# Fitting an antibody to the loops and strands of an amidohydrolase

A glutamine on a loop of the target, an amidohydrolase from Terriglobia, reaches into a cluster of heavy-chain side chains on an antibody Fv. This structure, like every structure and binding effect below, is computed rather than measured.

Target sequence: MSRSILLLIAALLVSCGSPSAPSPVKVIVGAQLDPGHDRPRLEHSVIVIREGKFEAVGPQASTPVPKGAQITSGMGKLITPAPSSALIAAGEPADLVLRNAATKSAEMIMHDGEWLK

Starting antibody: VH: DVQLQESGPSLVKPSQTLSLTCSVTGDSVSDDLWSWIRKFPGNRLEYMGYVDYIGETYYNPSLKSRISITRDTSKNQYYLDLNSVTTEDTATYYCANTQKGYWGQGTLVTVSA VL: DIVLTQSPATLSVTPGNSVSLSCRASQSITNYLHWYQQKSHESPRLLIKYASTLESGIPSRFSGSGSGTDFTLSINSVETEDFGMYFCQQTGSNPVTFGGGTKLEIK

Structure prediction before any mutation:
């Protein structure tokens, strides 16, 4: 291949093949969770987020945390869907609101597994 | 290859503190949720509490003023202290990672005058 | 606290026959119900998690069903190693609680 073709292929590969590093697996532990859709609240939850989606959502006592995950404590917090009509469940887009549990005030918002605030 | 092993006294007098150690090999105490569970005579199981991956604890409300669960990540151990025991605290005590289904073999602790 | 009521307390069966064990919760726990086996002088062994998910290494003759308040553990063609105690455990509401157990014994 000519040097010009190799440069174009390299530029295209760099443009197409320069992926951002995969987001770390994020886990929120210990929060109260209102998952939406009239599902029962969890008093102490684990939410595992991988590549923009919820991988696992469940009670802290029975929901494993992956090794090497970026853990955030949700103690004293309440997690609710974003938007309020959504469902927080495995396989869904990782969208949520992190709230102070006592005041219900939104503190942080997650969209596609990334914190916005 | 994960193993949990309970150790401590098999006999404790009433009003004393029951203290047990769980030694963990093949996994890290700093990475998971680590529980104490006991089985009374007559096969009744009671979940006592846990210490988690950031050092936060949960205690069964039935035990809350008497129980303490702590960990030492440098020794890869976690501990149970149960204060002011009575004969009603006689049981087989298990350390466990119930998220992954790992249990120690259990240790019988008898509370007797 | 959520009460888990297991029935029957004792179940006698001839090996080769099939059995079902019941666990009923005092309020809805969704699917956060787990089943354990405990043989004499052994630690509890996890069989089923989340009502119906078979734990790795557990024989396929074990299965679980149910949601909400009513749950069933089924054993197709009981084998001699299956005799022992069976407990349900719920993790849907704190504190975590266990059922009183069903003893599976040889007829």
């Amino acid at each position: 291949m000519s040097r010009s073709i190799l440069l174009l292929i390299a530029a295209l590969l760099v443009s197409c093949g320069s992926p951002s590093a995969p987001s770390p697996v994020k886990v929120i532990v210990g929060a109260q969770l209102d998952p939406g859709h009239d599902r029962p609240r969890l008093e102490h939850s684990v939410i595992v987020i991988r590549e923009g989606k919820f991988e696992a959502v469940g009670p802290q006592a029975s929901t494993p945390v992956p090794k090497g995950a970026q853990i955030t404590s949700g103690m004293g917090k309440l997690i609710t869907p974003a938007p309020s009509s959504a469902l927080i469940a495995a396989g869904e887009p990782a969208d949520l609101v992190l709230r102070n549990a006592a005041t219900k005030s939104a503190e942080m918002i997650m969209h596609d597994g990334e914190w916005l605030k | 290859d994960v193993q949990l092993q309970e150790s401590g006294p098999s006999l404790v007098k009433p009003s004393q503190t029951l203290s047990l150690t769980c030694s963990v090999t093949g996994d890290s105490v700093s990475d998971d949720l680590w529980s104490w569970i006991r089985k009374f005579p007559g096969n009744r199981l009671e979940y006592m509490g846990y210490v988690d991956y950031i050092g936060e604890t949960y205690y069964n409300p039935s035990l809350k003023s008497r129980i303490s669960i702590t960990r030492d990540t440098s020794k890869n151990q976690y501990y149970l202290d149960l204060n002011s025991v009575t004969t009603e605290d006689t049981a087989t005590y298990y350390c466990a990672n119930t998220q992954k289904g790992y249990w120690g073999q259990g240790t019988l602790v008898t509370v007797s005058a | 606290d959520i009460v888990l009521t297991q029935s029957p307390a004792t179940l006698s069966v001839t090996p080769g026959n099939s059995v079902s064990l019941s666990c009923r919760a005092s309020q809805s726990i969704t699917n956060y119900l787990h089943w354990y086996q405990q043989k004499s002088h052994e630690s509890p062994r996890l069989l089923i998690k989340y009502a119906s998910t078979l734990e790795s290494g557990i024989p396929s003759r074990f299965s679980g069903s149910g949601s909400g308040t009513d749950f069933t553990l089924s054993i197709n063609s009981v084998e001699t190693e299956d005799f022992g105690m069976y407990f349900c455990q719920q993790t849907g509401s704190n504190p975590v609680t266990f059922g009183g157990g069903t003893k599976l014994e040889i007829k």

Numbering runs sequentially along each chain and follows no antibody scheme. The glutamine is target Gln60, surrounded by heavy-chain Leu33, Tyr50, Asp52 and Tyr53. Each mutant is built on the incumbent, the best design so far, and compared with it. Mutations carry forward only when the mutant replaces the incumbent.

## Around target Gln60 and His44

Heavy-chain Y50V/Y53R, both in CDR-H2, makes predicted binding far weaker. In the incumbent, both tyrosines hydrogen-bond to target Gln60 and rest against it, and heavy-chain Tyr53 also covers target Val29, Val65 and Ile71. The mutant cannot be placed reliably, so its contacts are unknown. Valine may leave a gap, and arginine may bring charge onto a nonpolar patch.

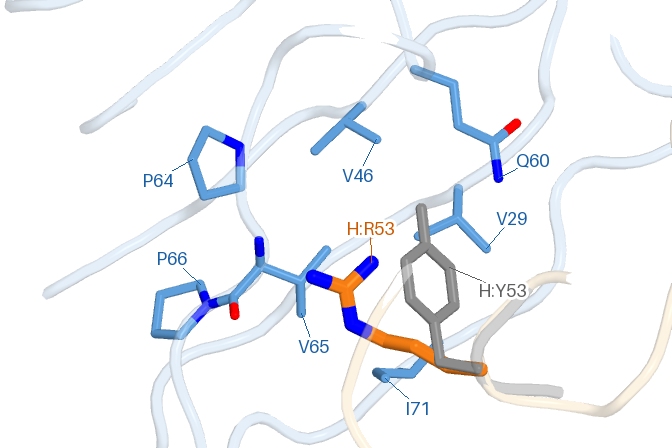
Heavy-chain Y53R laid onto the incumbent's pose near target Val29, Gln60, Val65 and Ile71, with the old side chain gray, the new one orange and target residues blue. In every panel, a dashed line is a polar contact in that particular model; the text follows the consensus of the predictions, so the two can differ.

With light-chain G92A/N94D in CDR-L3, predicted binding is weaker. The alanine, like the glycine, only grazes target Leu42 and Pro59. The aspartate keeps a hydrogen bond to target His44 and adds a backbone hydrogen bond with target Glu43, but brings like charges together. Meanwhile, heavy-chain Tyr50 and Asp52 lose their hydrogen bonds to target Gln60. Either effect could contribute.

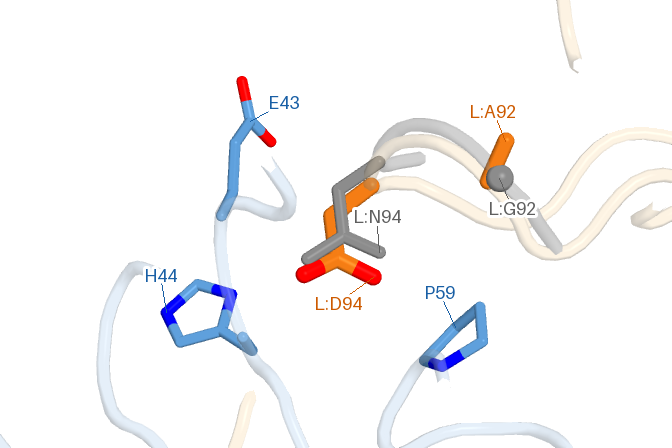
Light-chain G92A/N94D with target Glu43, His44 and Pro59.

Pairing heavy-chain L33Y in CDR-H1 with light-chain Y50F in CDR-L2 gives much weaker predicted binding. The original leucine lies against target Gln60, and the original tyrosine hydrogen-bonds to the backbone of target Ser62. No dependable model of the mutant complex emerges. Crowding by the new heavy-chain ring is one possible cause, and loss of the light-chain hydroxyl is another.

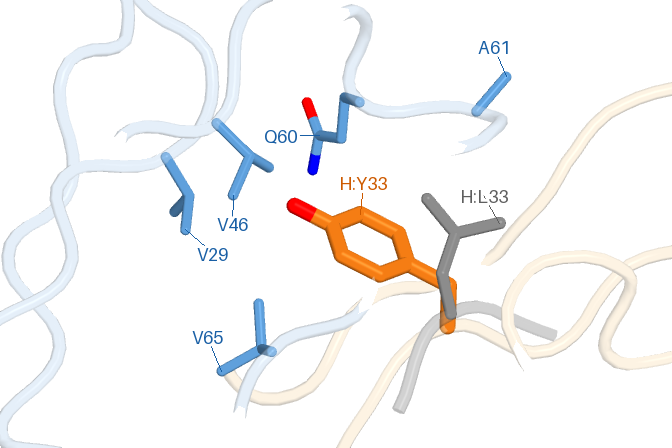
Heavy-chain L33Y superimposed on the incumbent's pose, near target Val29, Gln60, Ala61 and Val65.

Heavy-chain D52N in CDR-H2, combined with light-chain N94D, makes predicted binding stronger, and this mutant becomes the incumbent. The asparagine preserves the hydrogen bond to target Gln60 while shedding a charge, which may make it cheaper to bury. Light-chain Asp94 bonds to target His44 and Glu43 despite the latter's negative charge. Heavy-chain Tyr58 gains contact with target His44, while heavy-chain Tyr53 loses its bond to target Gln60. This comparison cannot credit either mutation alone.

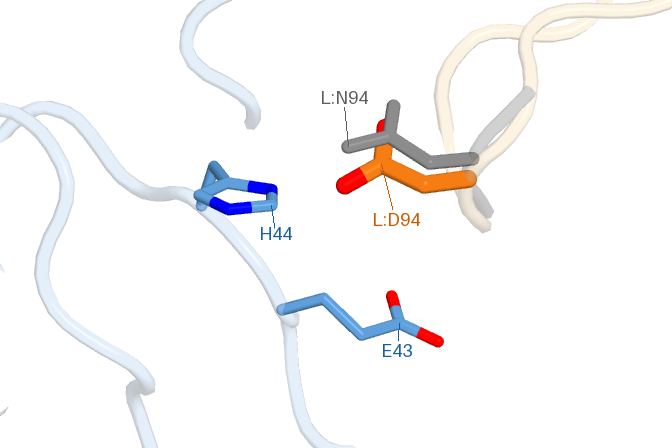
Light-chain N94D beside target Glu43 and His44.

## The flanks at target Pro40, Pro59 and Lys67

For light-chain S28G/Y32I in CDR-L1, predicted binding comes out weaker. The tyrosine spreads across target Leu42, Gly58 and Pro59, whereas isoleucine reaches only the proline. The glycine gives up just a faint contact with target Pro40. Losing the ring is the likelier cause, since a flat aromatic face can cover a shallow surface better than a branched side chain.

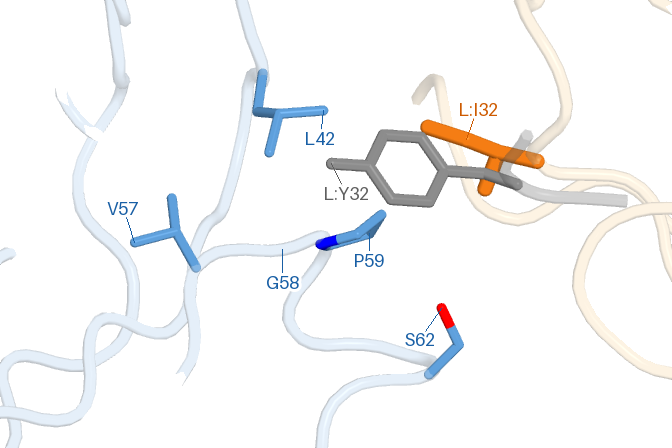
Light-chain Y32I facing target Leu42, Gly58 and Pro59.

Heavy-chain Y58M in CDR-H2 with light-chain S28Y leaves predicted binding about the same. Methionine retains little of the tyrosine's contact with target His44. The new light-chain ring settles against target Pro40, but light-chain Thr30 loses its own contact there. These shifts may cancel, or each may matter little.

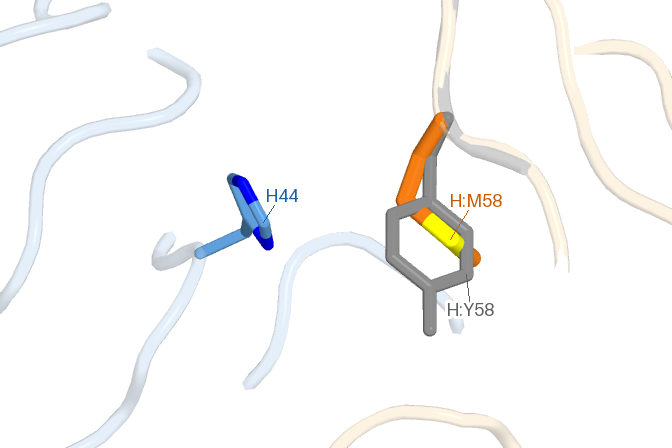
Heavy-chain Y58M next to target His44.

Heavy-chain D27G/E56R, spanning CDR-H1 and CDR-H2, weakens predicted binding. Glycine removes a salt bridge to target Lys67. Arginine still lies against target Met75 but lacks the glutamate's hydrogen bond to target Ser73. Both mutations take away an acidic group that had a partner, so either could account for the decline.

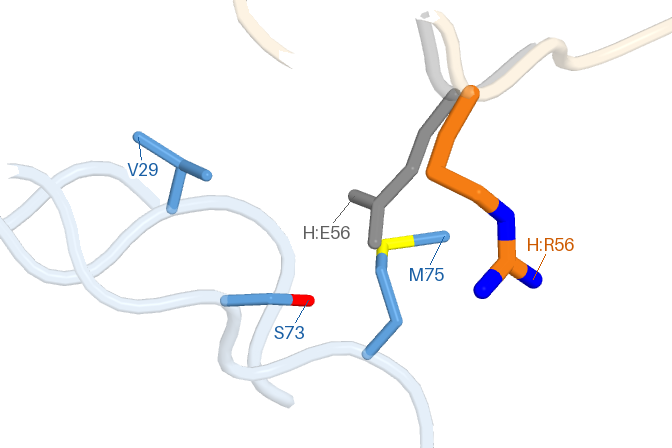
Heavy-chain E56R with target Val29, Ser73 and Met75.

## From target Gln60 to the strand at Ile71

When heavy-chain N52R joins light-chain S93D in CDR-L3, predicted binding is far weaker. Arginine still hydrogen-bonds to target Gln60 and adds packing, but its bulk and charge may be hard to accommodate. The aspartate loses the serine's hydrogen bond to target Glu43, an unsuitable partner for another acid. Packing also lapses between heavy-chain Tyr58 and target His44, and between light-chain Thr91 and target Pro59.

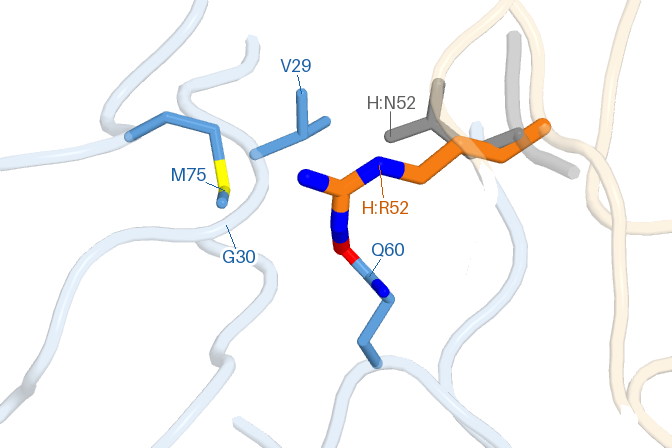
Heavy-chain N52R among target Val29, Gly30, Gln60 and Met75.

Heavy-chain I54L in CDR-H2 yields stronger predicted binding and is carried into the incumbent. Isoleucine contacts target Ser73, and leucine keeps that contact while also reaching target Ile71. The two side chains are isomers, so the gain probably comes from shape: branching farther from the backbone puts a methyl group within reach of more nonpolar surface.

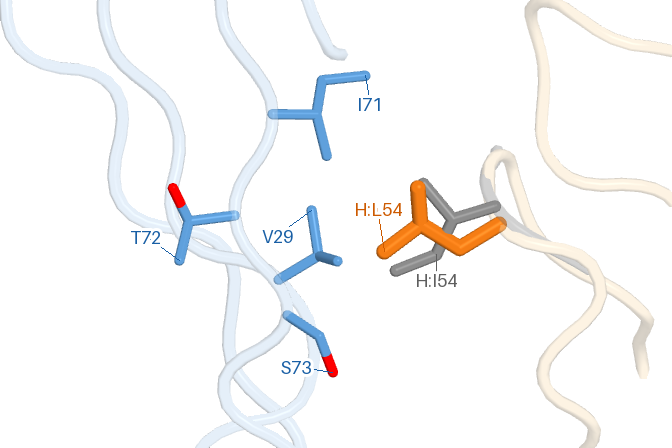
Heavy-chain I54L beside target Val29, Ile71 and Ser73.

## The loops at target Ser62 and Glu43

With heavy-chain Y58L and light-chain T91S in CDR-L3, predicted binding is essentially unchanged. Leucine takes over the tyrosine's contact with target His44. Serine, lacking threonine's methyl group, gives up packing against target Ala61 and Ser62. It still touches target Pro59 and hydrogen-bonds to target Ser62, which may be all this position needs.

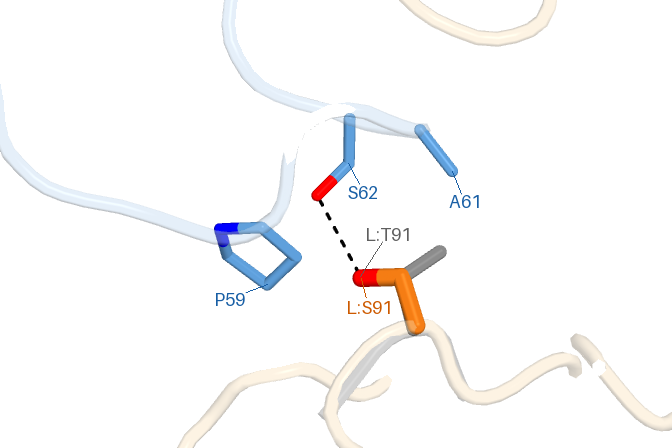
Light-chain T91S with target Pro59, Ala61 and Ser62.

Light-chain H34L/Y50H, in CDR-L1 and CDR-L2, makes little difference to predicted binding. The leucine only skims target Ser62, as did the histidine it replaces. The new histidine loses the tyrosine's packing and hydrogen bond at that serine. Those contacts appear dispensable here, which casts suspicion on heavy-chain L33Y in its earlier pairing with light-chain Y50F.

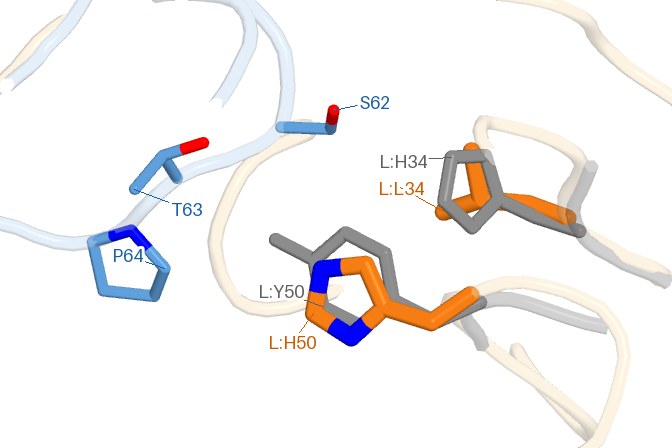
Light-chain H34L/Y50H near target Ser62, Thr63 and Pro64.

After heavy-chain Y58T and the light-chain reversion D94N, predicted binding holds about level. Threonine hardly reaches target His44, and the asparagine loses the aspartate's hydrogen bond to that histidine and most of its contact with target Glu43. Tolerance of the reversion suggests, without proving, that heavy-chain D52N supplied the earlier gain. The incumbent retains light-chain Asp94.

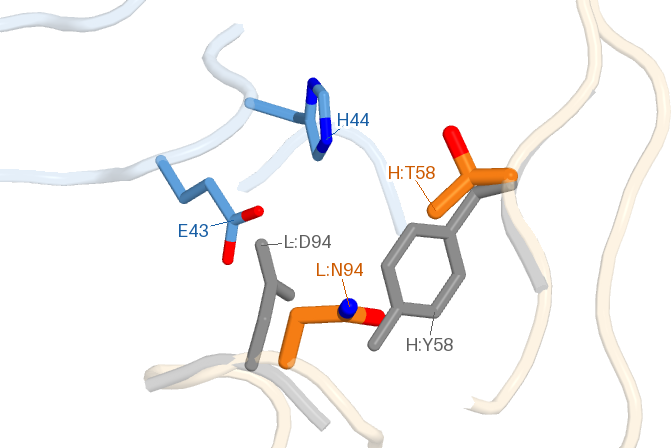
Light-chain D94N and heavy-chain Y58T beside target Glu43 and His44.

## The heavy-chain face over target Val29, Gln60 and Met75

Heavy-chain E56Y results in weaker predicted binding. The ring maintains contact with target Met75, but the hydrogen bond to target Ser73 disappears, as it did with arginine. Heavy-chain Tyr50, Leu54 and Tyr58 also lose packing against target Gln60, Ile71 and His44, respectively. The glutamate's bond may help seat the whole of CDR-H2.

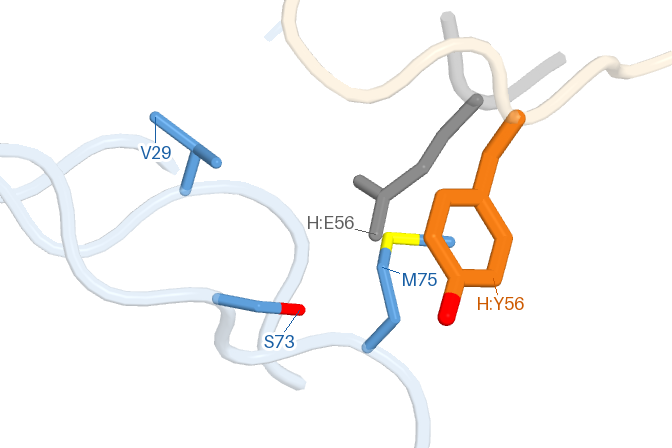
Heavy-chain E56Y near target Val29, Ser73 and Met75.

Combining heavy-chain N52H with light-chain G92D leaves predicted binding much weaker. Histidine leans on target Val29 and gives up the asparagine's hydrogen bond to target Gln60. The aspartate makes only glancing contacts, while light-chain Tyr32 and Thr91 lose packing against target Gly58 and Pro59, respectively. Both mutants that replace light-chain Gly92 fare worse, so that position may share the blame.

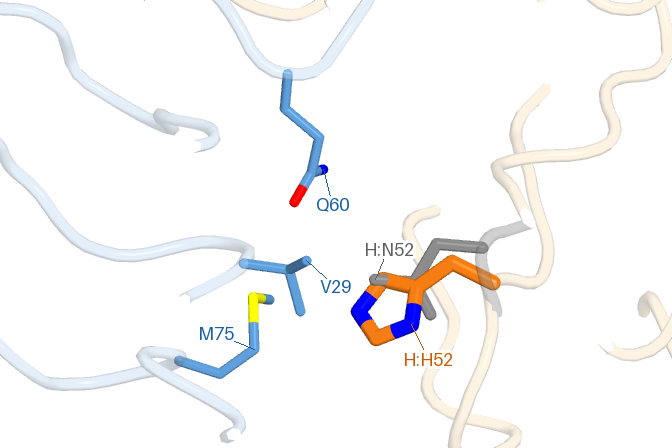
Heavy-chain N52H with target Val29, Gln60 and Met75.

Under heavy-chain L33V, predicted binding is weaker. Both side chains rest against target Gln60, so the contacts do not explain the difference. The shorter valine may fill the space less snugly. If the tyrosine tried earlier is too large, leucine would sit within a narrow range of suitable sizes.

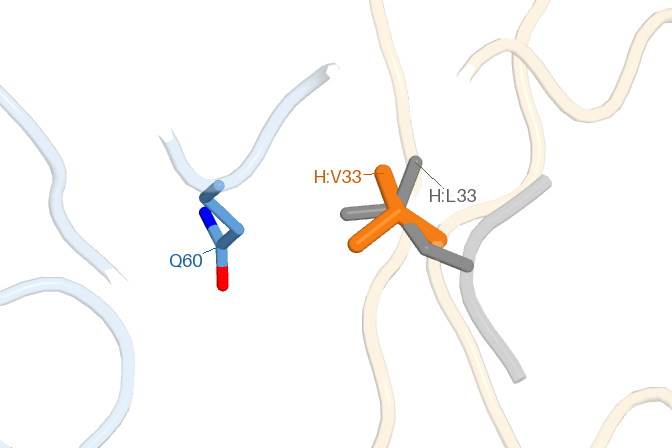
Heavy-chain L33V against target Gln60.

Heavy-chain Y50F together with light-chain S28G has no clear effect on predicted binding. Phenylalanine cannot hydrogen-bond to target Gln60 but still presses against it, suggesting that the ring matters more than the hydroxyl. The glycine again loses only a fleeting touch on target Pro40, which supports light-chain Y32I as the cause of the earlier CDR-L1 setback.

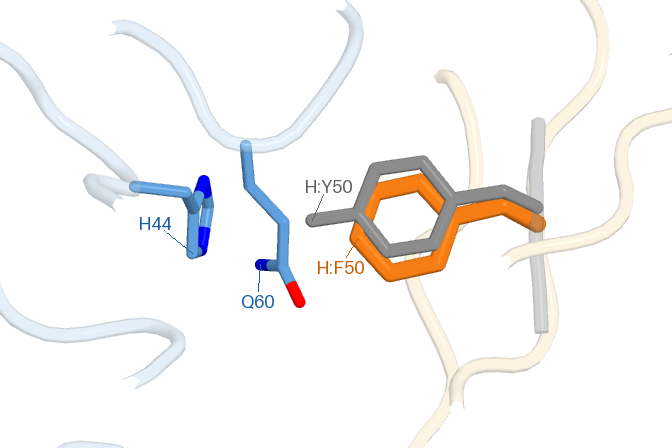
Heavy-chain Y50F with target His44 and Gln60.

Heavy-chain Y58T on its own keeps predicted binding roughly where it was. Most of the contact with target His44 goes, at no evident cost. Methionine and leucine also appear here in neutral mutants, so this contact seems to contribute little.

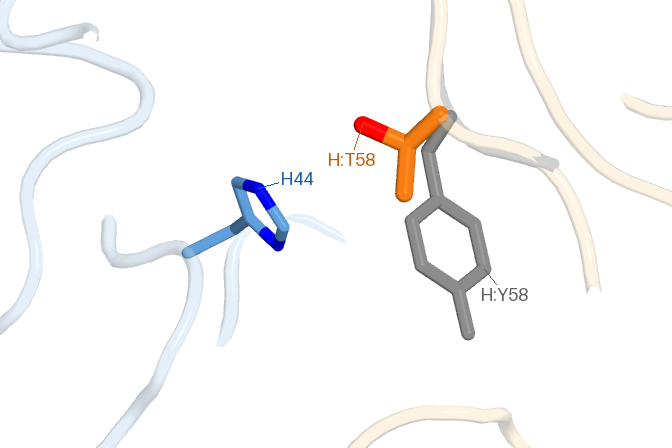
Heavy-chain Y58T beside target His44.

With heavy-chain Y53L/K100H, in CDR-H2 and CDR-H3, predicted binding is stronger, and the mutant takes over as incumbent. Leucine covers target Val29, Val65 and Ile71 as tyrosine did, and neighbouring heavy-chain Leu54 now reaches target Val29 too. Histidine replaces a positive charge close to target Lys67 with a mostly neutral ring that rests on target Pro64. Closer packing and reduced repulsion are both plausible, and their shares cannot be separated.

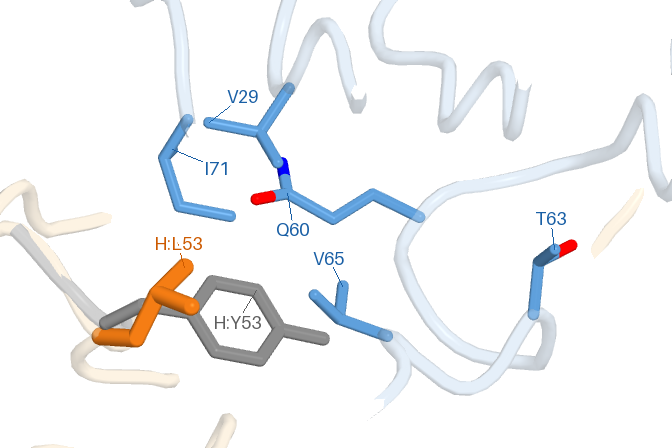
Heavy-chain Y53L among target Val29, Gln60, Val65 and Ile71.

## The whole interface

The best design overall carries heavy-chain D52N/Y53L/I54L/K100H and light-chain N94D. Its predicted binding is far stronger than that of the starting antibody, and its interface is modelled with confidence.

Final antibody: VH: DVQLQESGPSLVKPSQTLSLTCSVTGDSVSDDLWSWIRKFPGNRLEYMGYVNLLGETYYNPSLKSRISITRDTSKNQYYLDLNSVTTEDTATYYCANTQHGYWGQGTLVTVSA VL: DIVLTQSPATLSVTPGNSVSLSCRASQSITNYLHWYQQKSHESPRLLIKYASTLESGIPSRFSGSGSGTDFTLSINSVETEDFGMYFCQQTGSDPVTFGGGTKLEIK

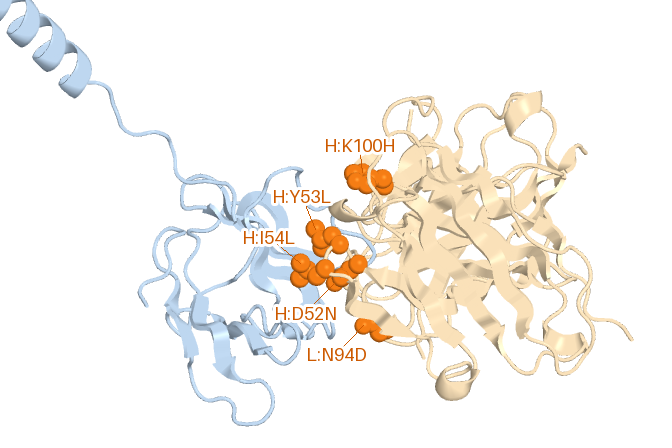
The final complex, with the target pale blue, the antibody pale orange and side chains that differ from the start shown as orange spheres.

The predictions favor a close, uncharged enclosure for target Gln60: heavy-chain Leu33, an aromatic ring at heavy-chain position 50, and the small amide of heavy-chain Asn52. Beside it, the nonpolar patch of target Val29, Val65 and Ile71 suits heavy-chain Leu53 and Leu54, while heavy-chain Glu56 supplies a hydrogen bond to target Ser73. Heavy-chain Thr98 and Gln99 bond to the backbone of the target's Gln60 loop, although no mutant tests them.

Farther out, the models favor acidic or neutral neighbours for target Lys67, which forms salt bridges with heavy-chain Asp27 and Asp32 in the final design. They also favor the broad ring of light-chain Tyr32 over target Leu42, Gly58 and Pro59. Heavy-chain position 58 and light-chain positions 28, 34, 50, 91 and 94 each tolerate at least one alternative.

The clearest things to avoid are valine at heavy-chain position 33 and tyrosine at heavy-chain position 56, each of which weakens predicted binding alone. With less certainty, the paired mutations argue against bulky residues at heavy-chain positions 33 and 52, charge on the nonpolar patch, replacement of light-chain Gly92, and an acid at light-chain position 93.